# Nanobody mutants against a Streptomyces peptidoglycan-binding domain

The target was a peptidoglycan-binding domain-containing protein from an unclassified Streptomyces.

Target sequence: MTVIPSTSGVSAAGIEAQCSLVRASRDLGHAGMNPGTVDGIFGRNSQNAMREFQRWVNRTFGAGSVAEDGLPGPESWPYLRRFF

Starting nanobody, numbered sequentially: EVQLVESGGGLVQPGGSLRLSCAASGFTISNYYMAWFRQAPGKEREGVSGIIVSDGTTYYADSVKGRFTISSDNAKNTVYLQMNSLRPEDTAVYYCARLDISREGGIPYDLRFYWGKGTLVTVSS

Predicted starting complex, target first:
């Protein structure tokens, strides 16, 4: 998946990103990555969780590895995809 | 050569405290994400807490927030988990872990934890 999820409507990319963030939260012991309900709507809670994931990536693997914008783009999807 | 050795587990009453230690050898913890996981009987292993050792940033599962504190001592190459207000549901084998990343052409293709042997914590009610 390389598509940025809709922030206002249900999307397949939104569901996939939310599921990955739930798994990352669990696997990394990292509650701030939990977007809450997996409903496919990549709203404020999902964007906050995604931003926390992106911050974790940059702090763990080097500053500038991904944008910290709360949206899973081409830079972020490779990291996020490992938590399917 | 890489080893993670957990210690400090034991039997404790509900409401009690334990401090787990994870002594690392064969590498320096300072550039790694280090974590504690736990596995209760019949359940999947779950993340409890993590620390980005280089900058001290810490993370917690919701079930342990406010009760557990992860920390590190770089001079001793050791990660700690201070567990307070223990509950019977905290009973588990606790594992220390180091996060490894594999890359190809700068692109991550694998994220895996290297696991310690574990230390048993029993909270008896």

All structures were computed, and every statement about binding rests on a prediction of interface quality, not on measurement.

## Phe113Gly

Phe113, in the nanobody's CDR3, lay against target Leu28. Replacing it with glycine sharply decreased predicted affinity, and the starting design remained the incumbent. The mutant could not be placed reliably on the target, probably because a hydrophobic contact was lost and the loop became more flexible.

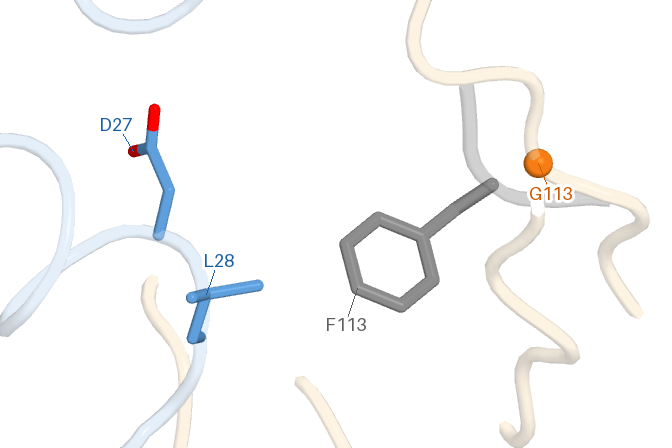
Phe113Gly overlaid on the earlier pose near target Asp27 and Leu28, with the old side chain gray, the new one orange and target residues blue. The close-ups each come from a single predicted structure, whose polar contacts are dashed; the text follows the consensus of the predictions, so the two can differ.

## Leu99Ser

Leu99 of CDR3 rested on target Trp56. The serine mutant ranked far below the incumbent. Its binding mode was uncertain, and a small polar side chain presumably could not cover the indole ring as leucine had.

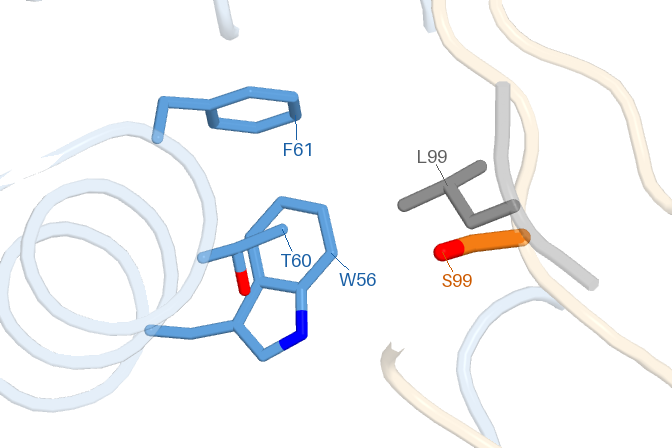
Leu99Ser with target Trp56, Thr60 and Phe61.

## Asp55Val and Ile101Phe

Asp55 of CDR2 formed a salt bridge with target Arg59, while Ile101 of CDR3 contacted target Phe61. Together, the mutations were expected to reduce affinity greatly. No dependable complex emerged, which could reflect the lost charge pair, crowding by the new ring, or both.

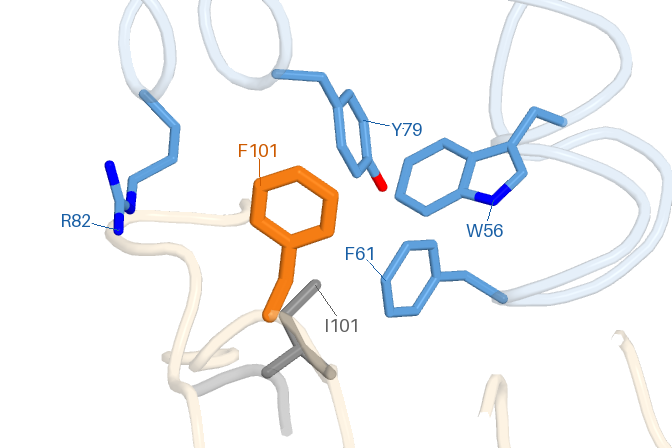
Ile101Phe with target Trp56, Phe61, Tyr79 and Arg82.

## Tyr33Leu and Arg103Asp

Tyr33 of CDR1 hydrogen-bonded to the backbone of target Leu28 and leaned on target Trp56; Arg103 of CDR3 only grazed target Phe61 and Tyr79. The double mutant was a much poorer predicted binder. Its placement was unresolved, and the loss of tyrosine could not be separated from the charge reversal.

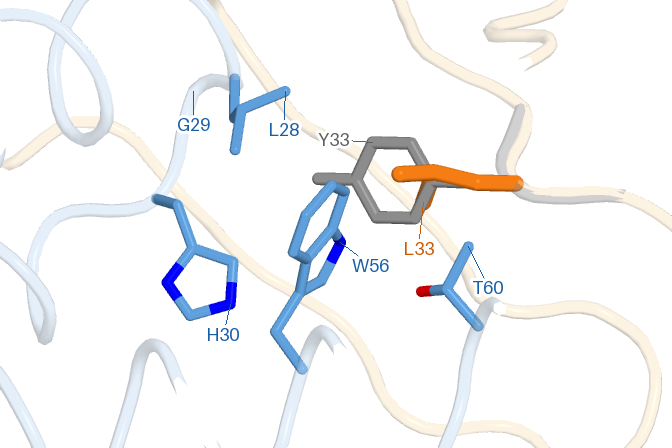
Tyr33Leu overlaid on the earlier pose, with target Leu28, Gly29, His30, Trp56 and Thr60.

## Ile101Leu and Tyr109Ser

Ile101 touched target Phe61, whereas Tyr109, also in CDR3, had no consistent partner. Predicted affinity increased, and this mutant became the incumbent. Leu101 kept the Phe61 contact, and the backbone of Ser109 hydrogen-bonded to target Arg82. The loop may have settled more favorably, although neither mutation was tested alone.

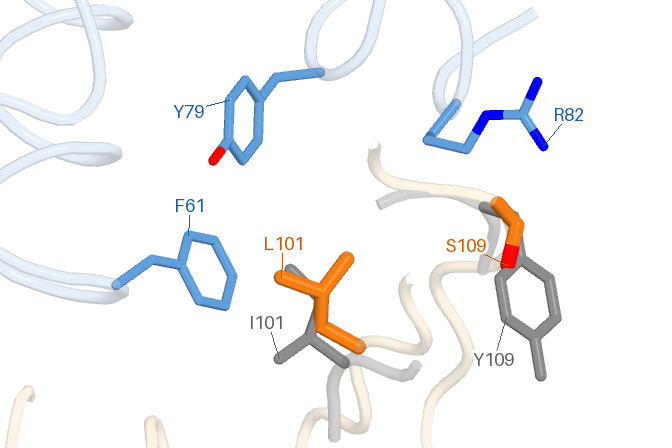
Ile101Leu and Tyr109Ser with target Phe61, Tyr79 and Arg82.

## Tyr33Arg and Leu101Glu

In the incumbent, Tyr33 kept its hydrogen bond and nestled against target Leu28 and Trp56, while Leu101 met target Phe61. This pair was predicted to be very harmful. No credible arrangement was found, plausibly because both mutations put charges against nonpolar surface.

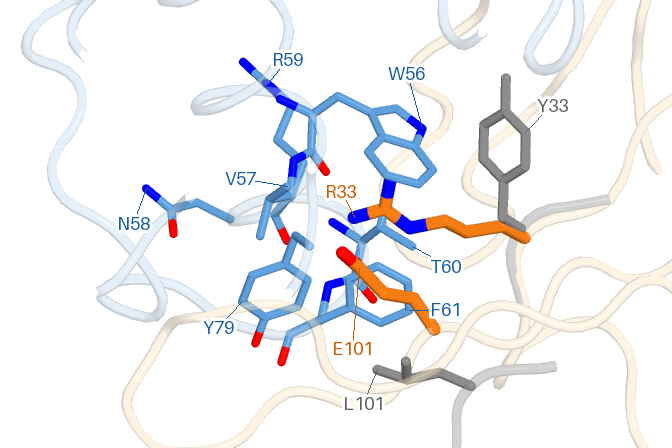
Tyr33Arg and Leu101Glu overlaid on the earlier pose, with target residues including Trp56, Arg59, Phe61 and Tyr79.

## Tyr33His and Leu101Phe

The same residues, facing target Leu28, Trp56 and Phe61, were exchanged for histidine and phenylalanine. The mutant ranked much lower and had no well-defined orientation. Histidine may have been too short to reproduce tyrosine's hydrogen bond, or phenylalanine too bulky for position 101.

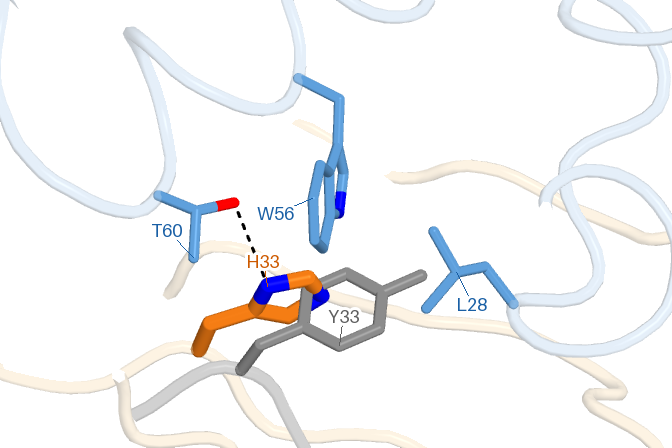
Tyr33His with target Leu28, Trp56 and Thr60.

## Tyr33Arg

Arginine alone replaced the tyrosine that contacted target Leu28 and Trp56. Predicted affinity fell steeply, and the complex could not be modelled reliably. This mutation was therefore damaging even without Leu101Glu, likely because a flexible, charged chain was a poor substitute for a flat ring.

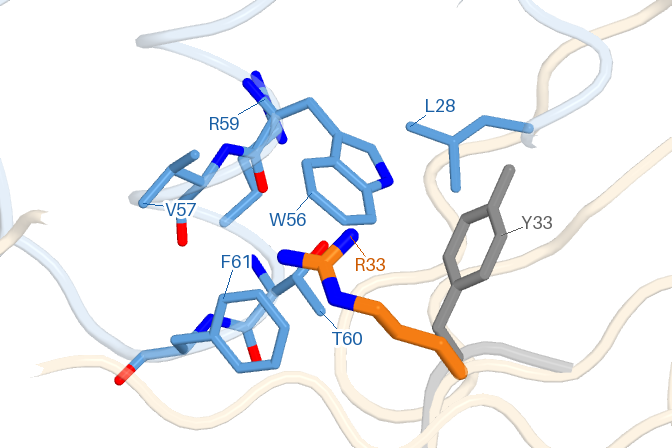
Tyr33Arg overlaid on the earlier pose, with target residues including Leu28, Trp56 and Thr60.

## Ile52Gln and Pro108Phe

Ile52 of CDR2 lay along target Arg59, and Pro108 of CDR3 sat against target Pro78 and Tyr79. A far poorer predicted binder resulted, with no trustworthy placement. Glutamine may have been too long, or phenylalanine may have disturbed a loop shaped by proline.

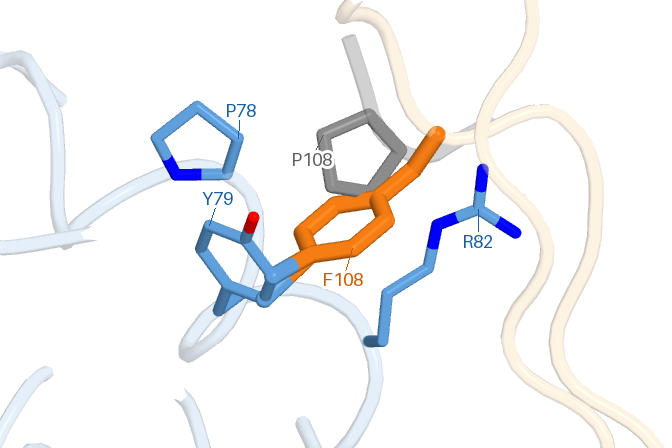
Pro108Phe with target Pro78, Tyr79 and Arg82.

## Tyr33Leu

Leucine alone replaced Tyr33, the partner of target Leu28 and Trp56. The mutation was expected to reduce affinity severely. The binding mode became uncertain, suggesting that hydrophobicity was insufficient here without tyrosine's ring and hydroxyl.

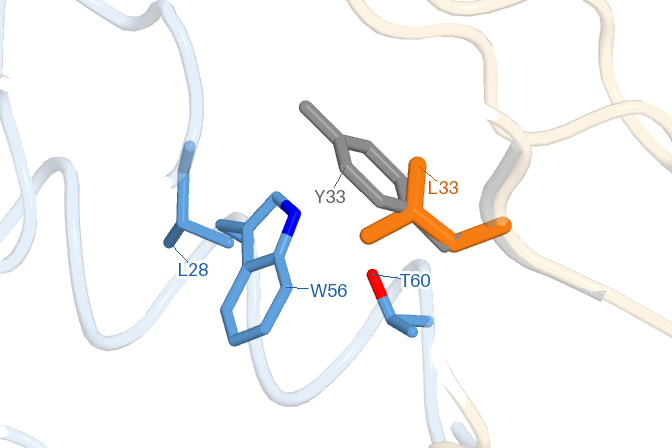
Tyr33Leu overlaid on the earlier pose, with target Leu28, Trp56 and Thr60.

## Ile52Thr

Ile52, which lay along target Arg59, was changed to threonine. The mutation was expected to enhance affinity and was carried forward. Thr52 retained the Arg59 contact and gained a hydrogen bond to target Thr60, while nanobody Thr57 now also met Arg59. Threonine probably suited this polar patch by adding a hydroxyl while preserving isoleucine's β-branching.

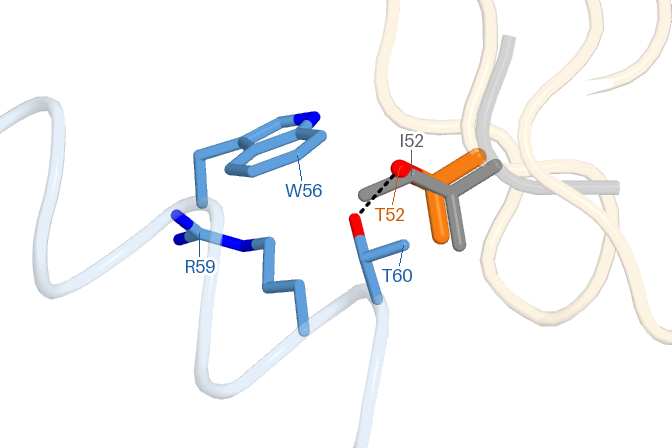
Ile52Thr with target Trp56, Arg59 and Thr60.

## Asp110Gly and Phe113Val

Asp110 of CDR3, originally salt-bridged to target Arg82, now only brushed it; Phe113 still covered target Leu28. The mutant ranked well below the incumbent and lacked a reliable position. Valine may have been too small to reach Leu28, though glycine could also have loosened the loop.

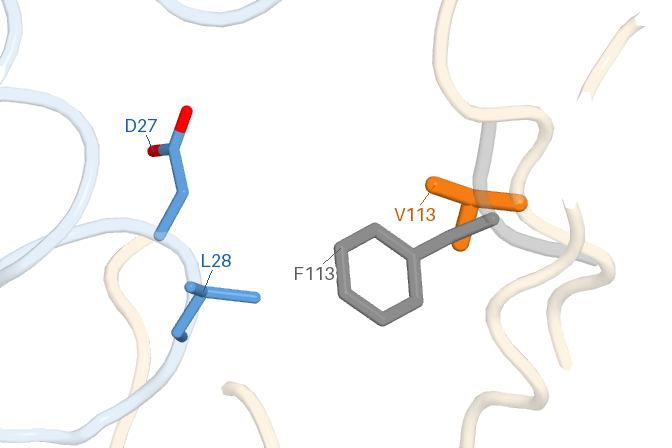
Phe113Val overlaid on the earlier pose, with target Asp27 and Leu28.

## Leu101Pro

Proline was substituted for Leu101, which contacted target Phe61. Predicted affinity decreased greatly, and no convincing complex was obtained. Proline's short reach and constrained backbone probably prevented CDR3 from fitting against the aromatic ring.

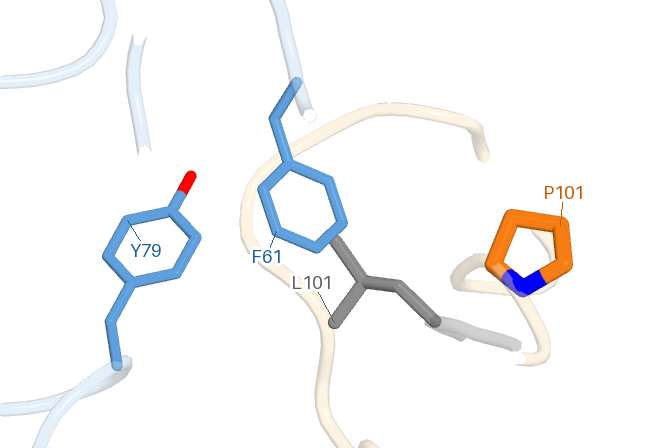
Leu101Pro with target Phe61 and Tyr79.

## Phe113Leu

Phe113, the partner of target Leu28, was changed to leucine. The mutation was predicted to be strongly harmful. Leu113 made no persistent contact with the target. Taken with the glycine and valine mutants, this suggested a need for phenylalanine's size or flat shape.

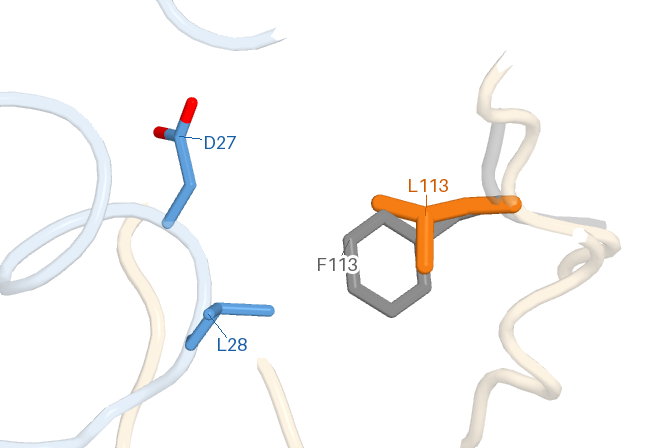
Phe113Leu with target Asp27 and Leu28.

## Ile107Phe and Pro108Ala

In CDR3, Ile107 touched target Pro78, and Pro108 touched target Pro78 and Tyr79. This combination ranked far lower, and its placement was doubtful. Extra bulk at 107 or lost rigidity at 108 could have disrupted the fit.

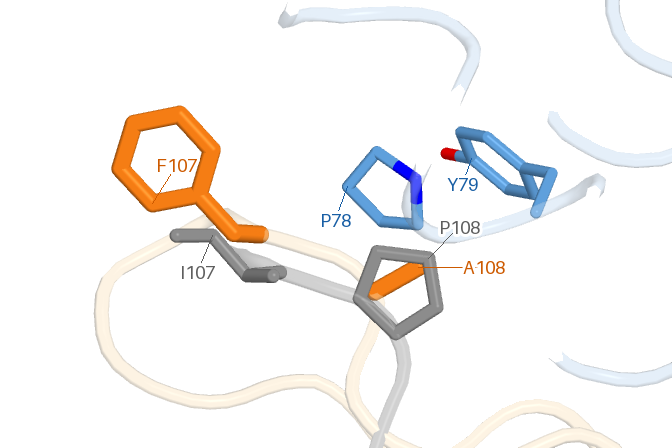
Ile107Phe and Pro108Ala with target Pro78 and Tyr79.

## Asp55Pro and Ile107Pro

Prolines replaced Asp55, which paired with target Arg59, and Ile107, which met target Pro78. The mutant was a much weaker predicted binder, with no clear binding mode. It lacked the salt-bridging carboxylate, and either proline might have distorted its loop.

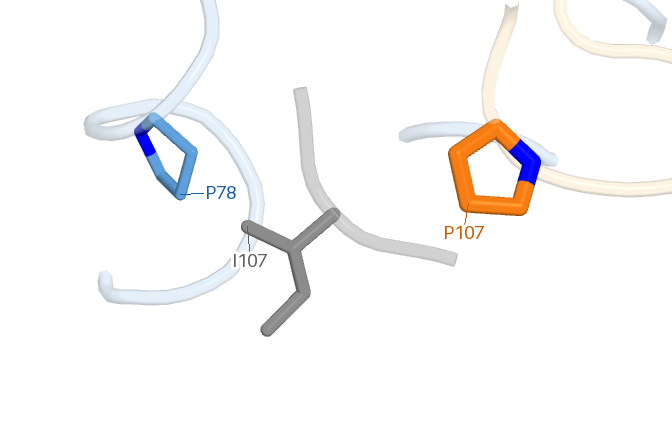
Ile107Pro overlaid on the earlier pose, with target Pro78.

## Gly50Leu and Pro108Asp

Gly50 of CDR2 made only glancing contact with target Leu28 and Gly29; Pro108 rested on target Pro78 and Tyr79. A large decrease in predicted affinity followed, and the complex was poorly defined. Leucine may have lacked room, or aspartate may have been unsuited to the two rings.

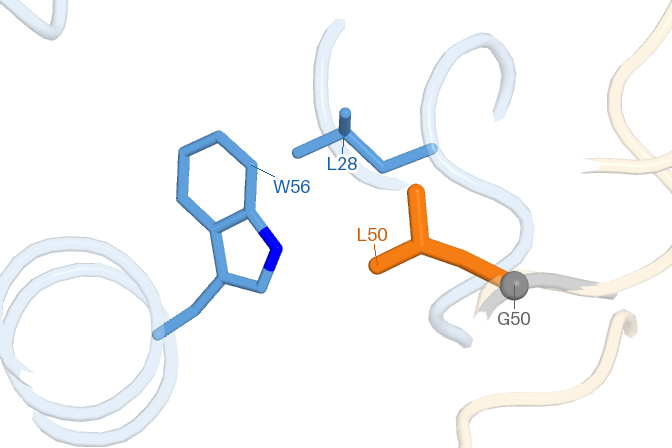
Gly50Leu overlaid on the earlier pose, with target Leu28 and Trp56.

## Leu99Ile and Ile107Leu

Leu99, against target Trp56, and Ile107, against target Pro78, were each exchanged for their isomer. The mutant ranked far below the incumbent. Leu107 kept the Pro78 contact and nanobody Leu101 gained one with target Tyr79, but Ile99 left Trp56 and only skimmed target Asp27 and Leu28. Altered branching at 99 was thus the likelier cause, although it was not isolated.

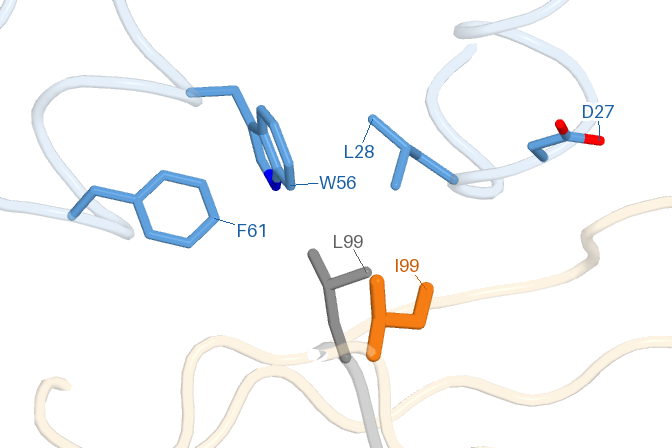
Leu99Ile with target Asp27, Leu28, Trp56 and Phe61.

## Arg103Lys and Ser109Ile

In the incumbent, Arg103 hydrogen-bonded to target Tyr79, and the backbone of Ser109 to target Arg82. The mutant was a better predicted binder and became the incumbent. Lys103 and Ile109 preserved these bonds, so the contacts did not explain the gain, and neither mutation could be credited alone.

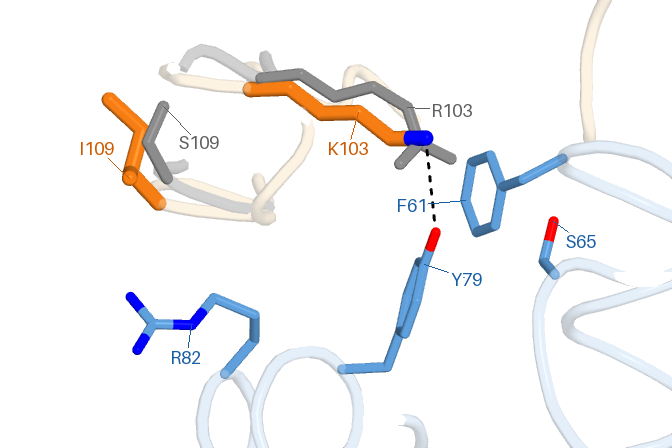
Arg103Lys and Ser109Ile with target Phe61, Ser65, Tyr79 and Arg82.

## Overall design and target preferences

The best design differed from the start by Ile52Thr, Ile101Leu, Arg103Lys and Tyr109Ile. It ranked far higher, and its interface was modelled with confidence.

Final sequence: EVQLVESGGGLVQPGGSLRLSCAASGFTISNYYMAWFRQAPGKEREGVSGITVSDGTTYYADSVKGRFTISSDNAKNTVYLQMNSLRPEDTAVYYCARLDLSKEGGIPIDLRFYWGKGTLVTVSS

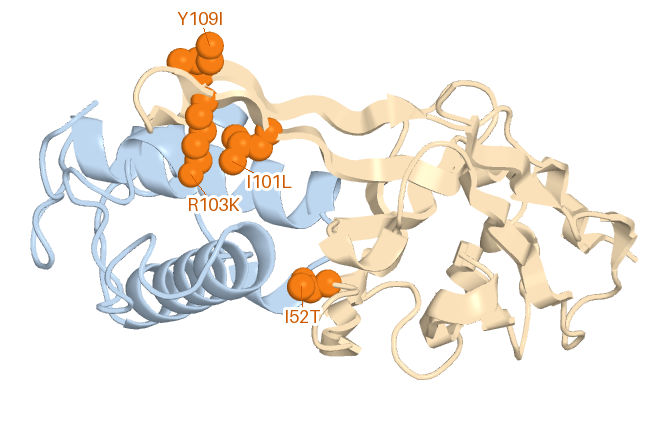
The final complex, with the target pale blue, the nanobody pale orange and side chains differing from the start as orange spheres.

The predictions favored closely fitted hydrophobic side chains over the target's Leu28, Trp56 and Phe61. The nanobody supplied these through Tyr33, with its additional hydrogen bond, aromatic Phe113, and leucines at 99 and 101. Its Ile107 and Pro108 covered target Pro78, with Pro108 also reaching Tyr79, although both were varied only in double mutants.

Polar partners were favored around target Arg59 and Thr60: a small hydroxyl-bearing residue at nanobody position 52, accompanied by Asp55 and Thr57. Nanobody position 103 accommodated arginine or lysine beside target Tyr79, and position 109 bound target Arg82 through its backbone with either serine or isoleucine. Untested contacts completed the interface, including a salt bridge from framework Glu44 to target Arg26 and backbone hydrogen bonds from the framework to target Arg26, Gly29 and Ala31.

The predictions argued most directly against replacing Tyr33, shrinking Phe113, or putting serine at 99 or proline at 101. Even exchanges among similar hydrophobic residues could be costly, which suggested that this target rewarded shape as well as greasiness.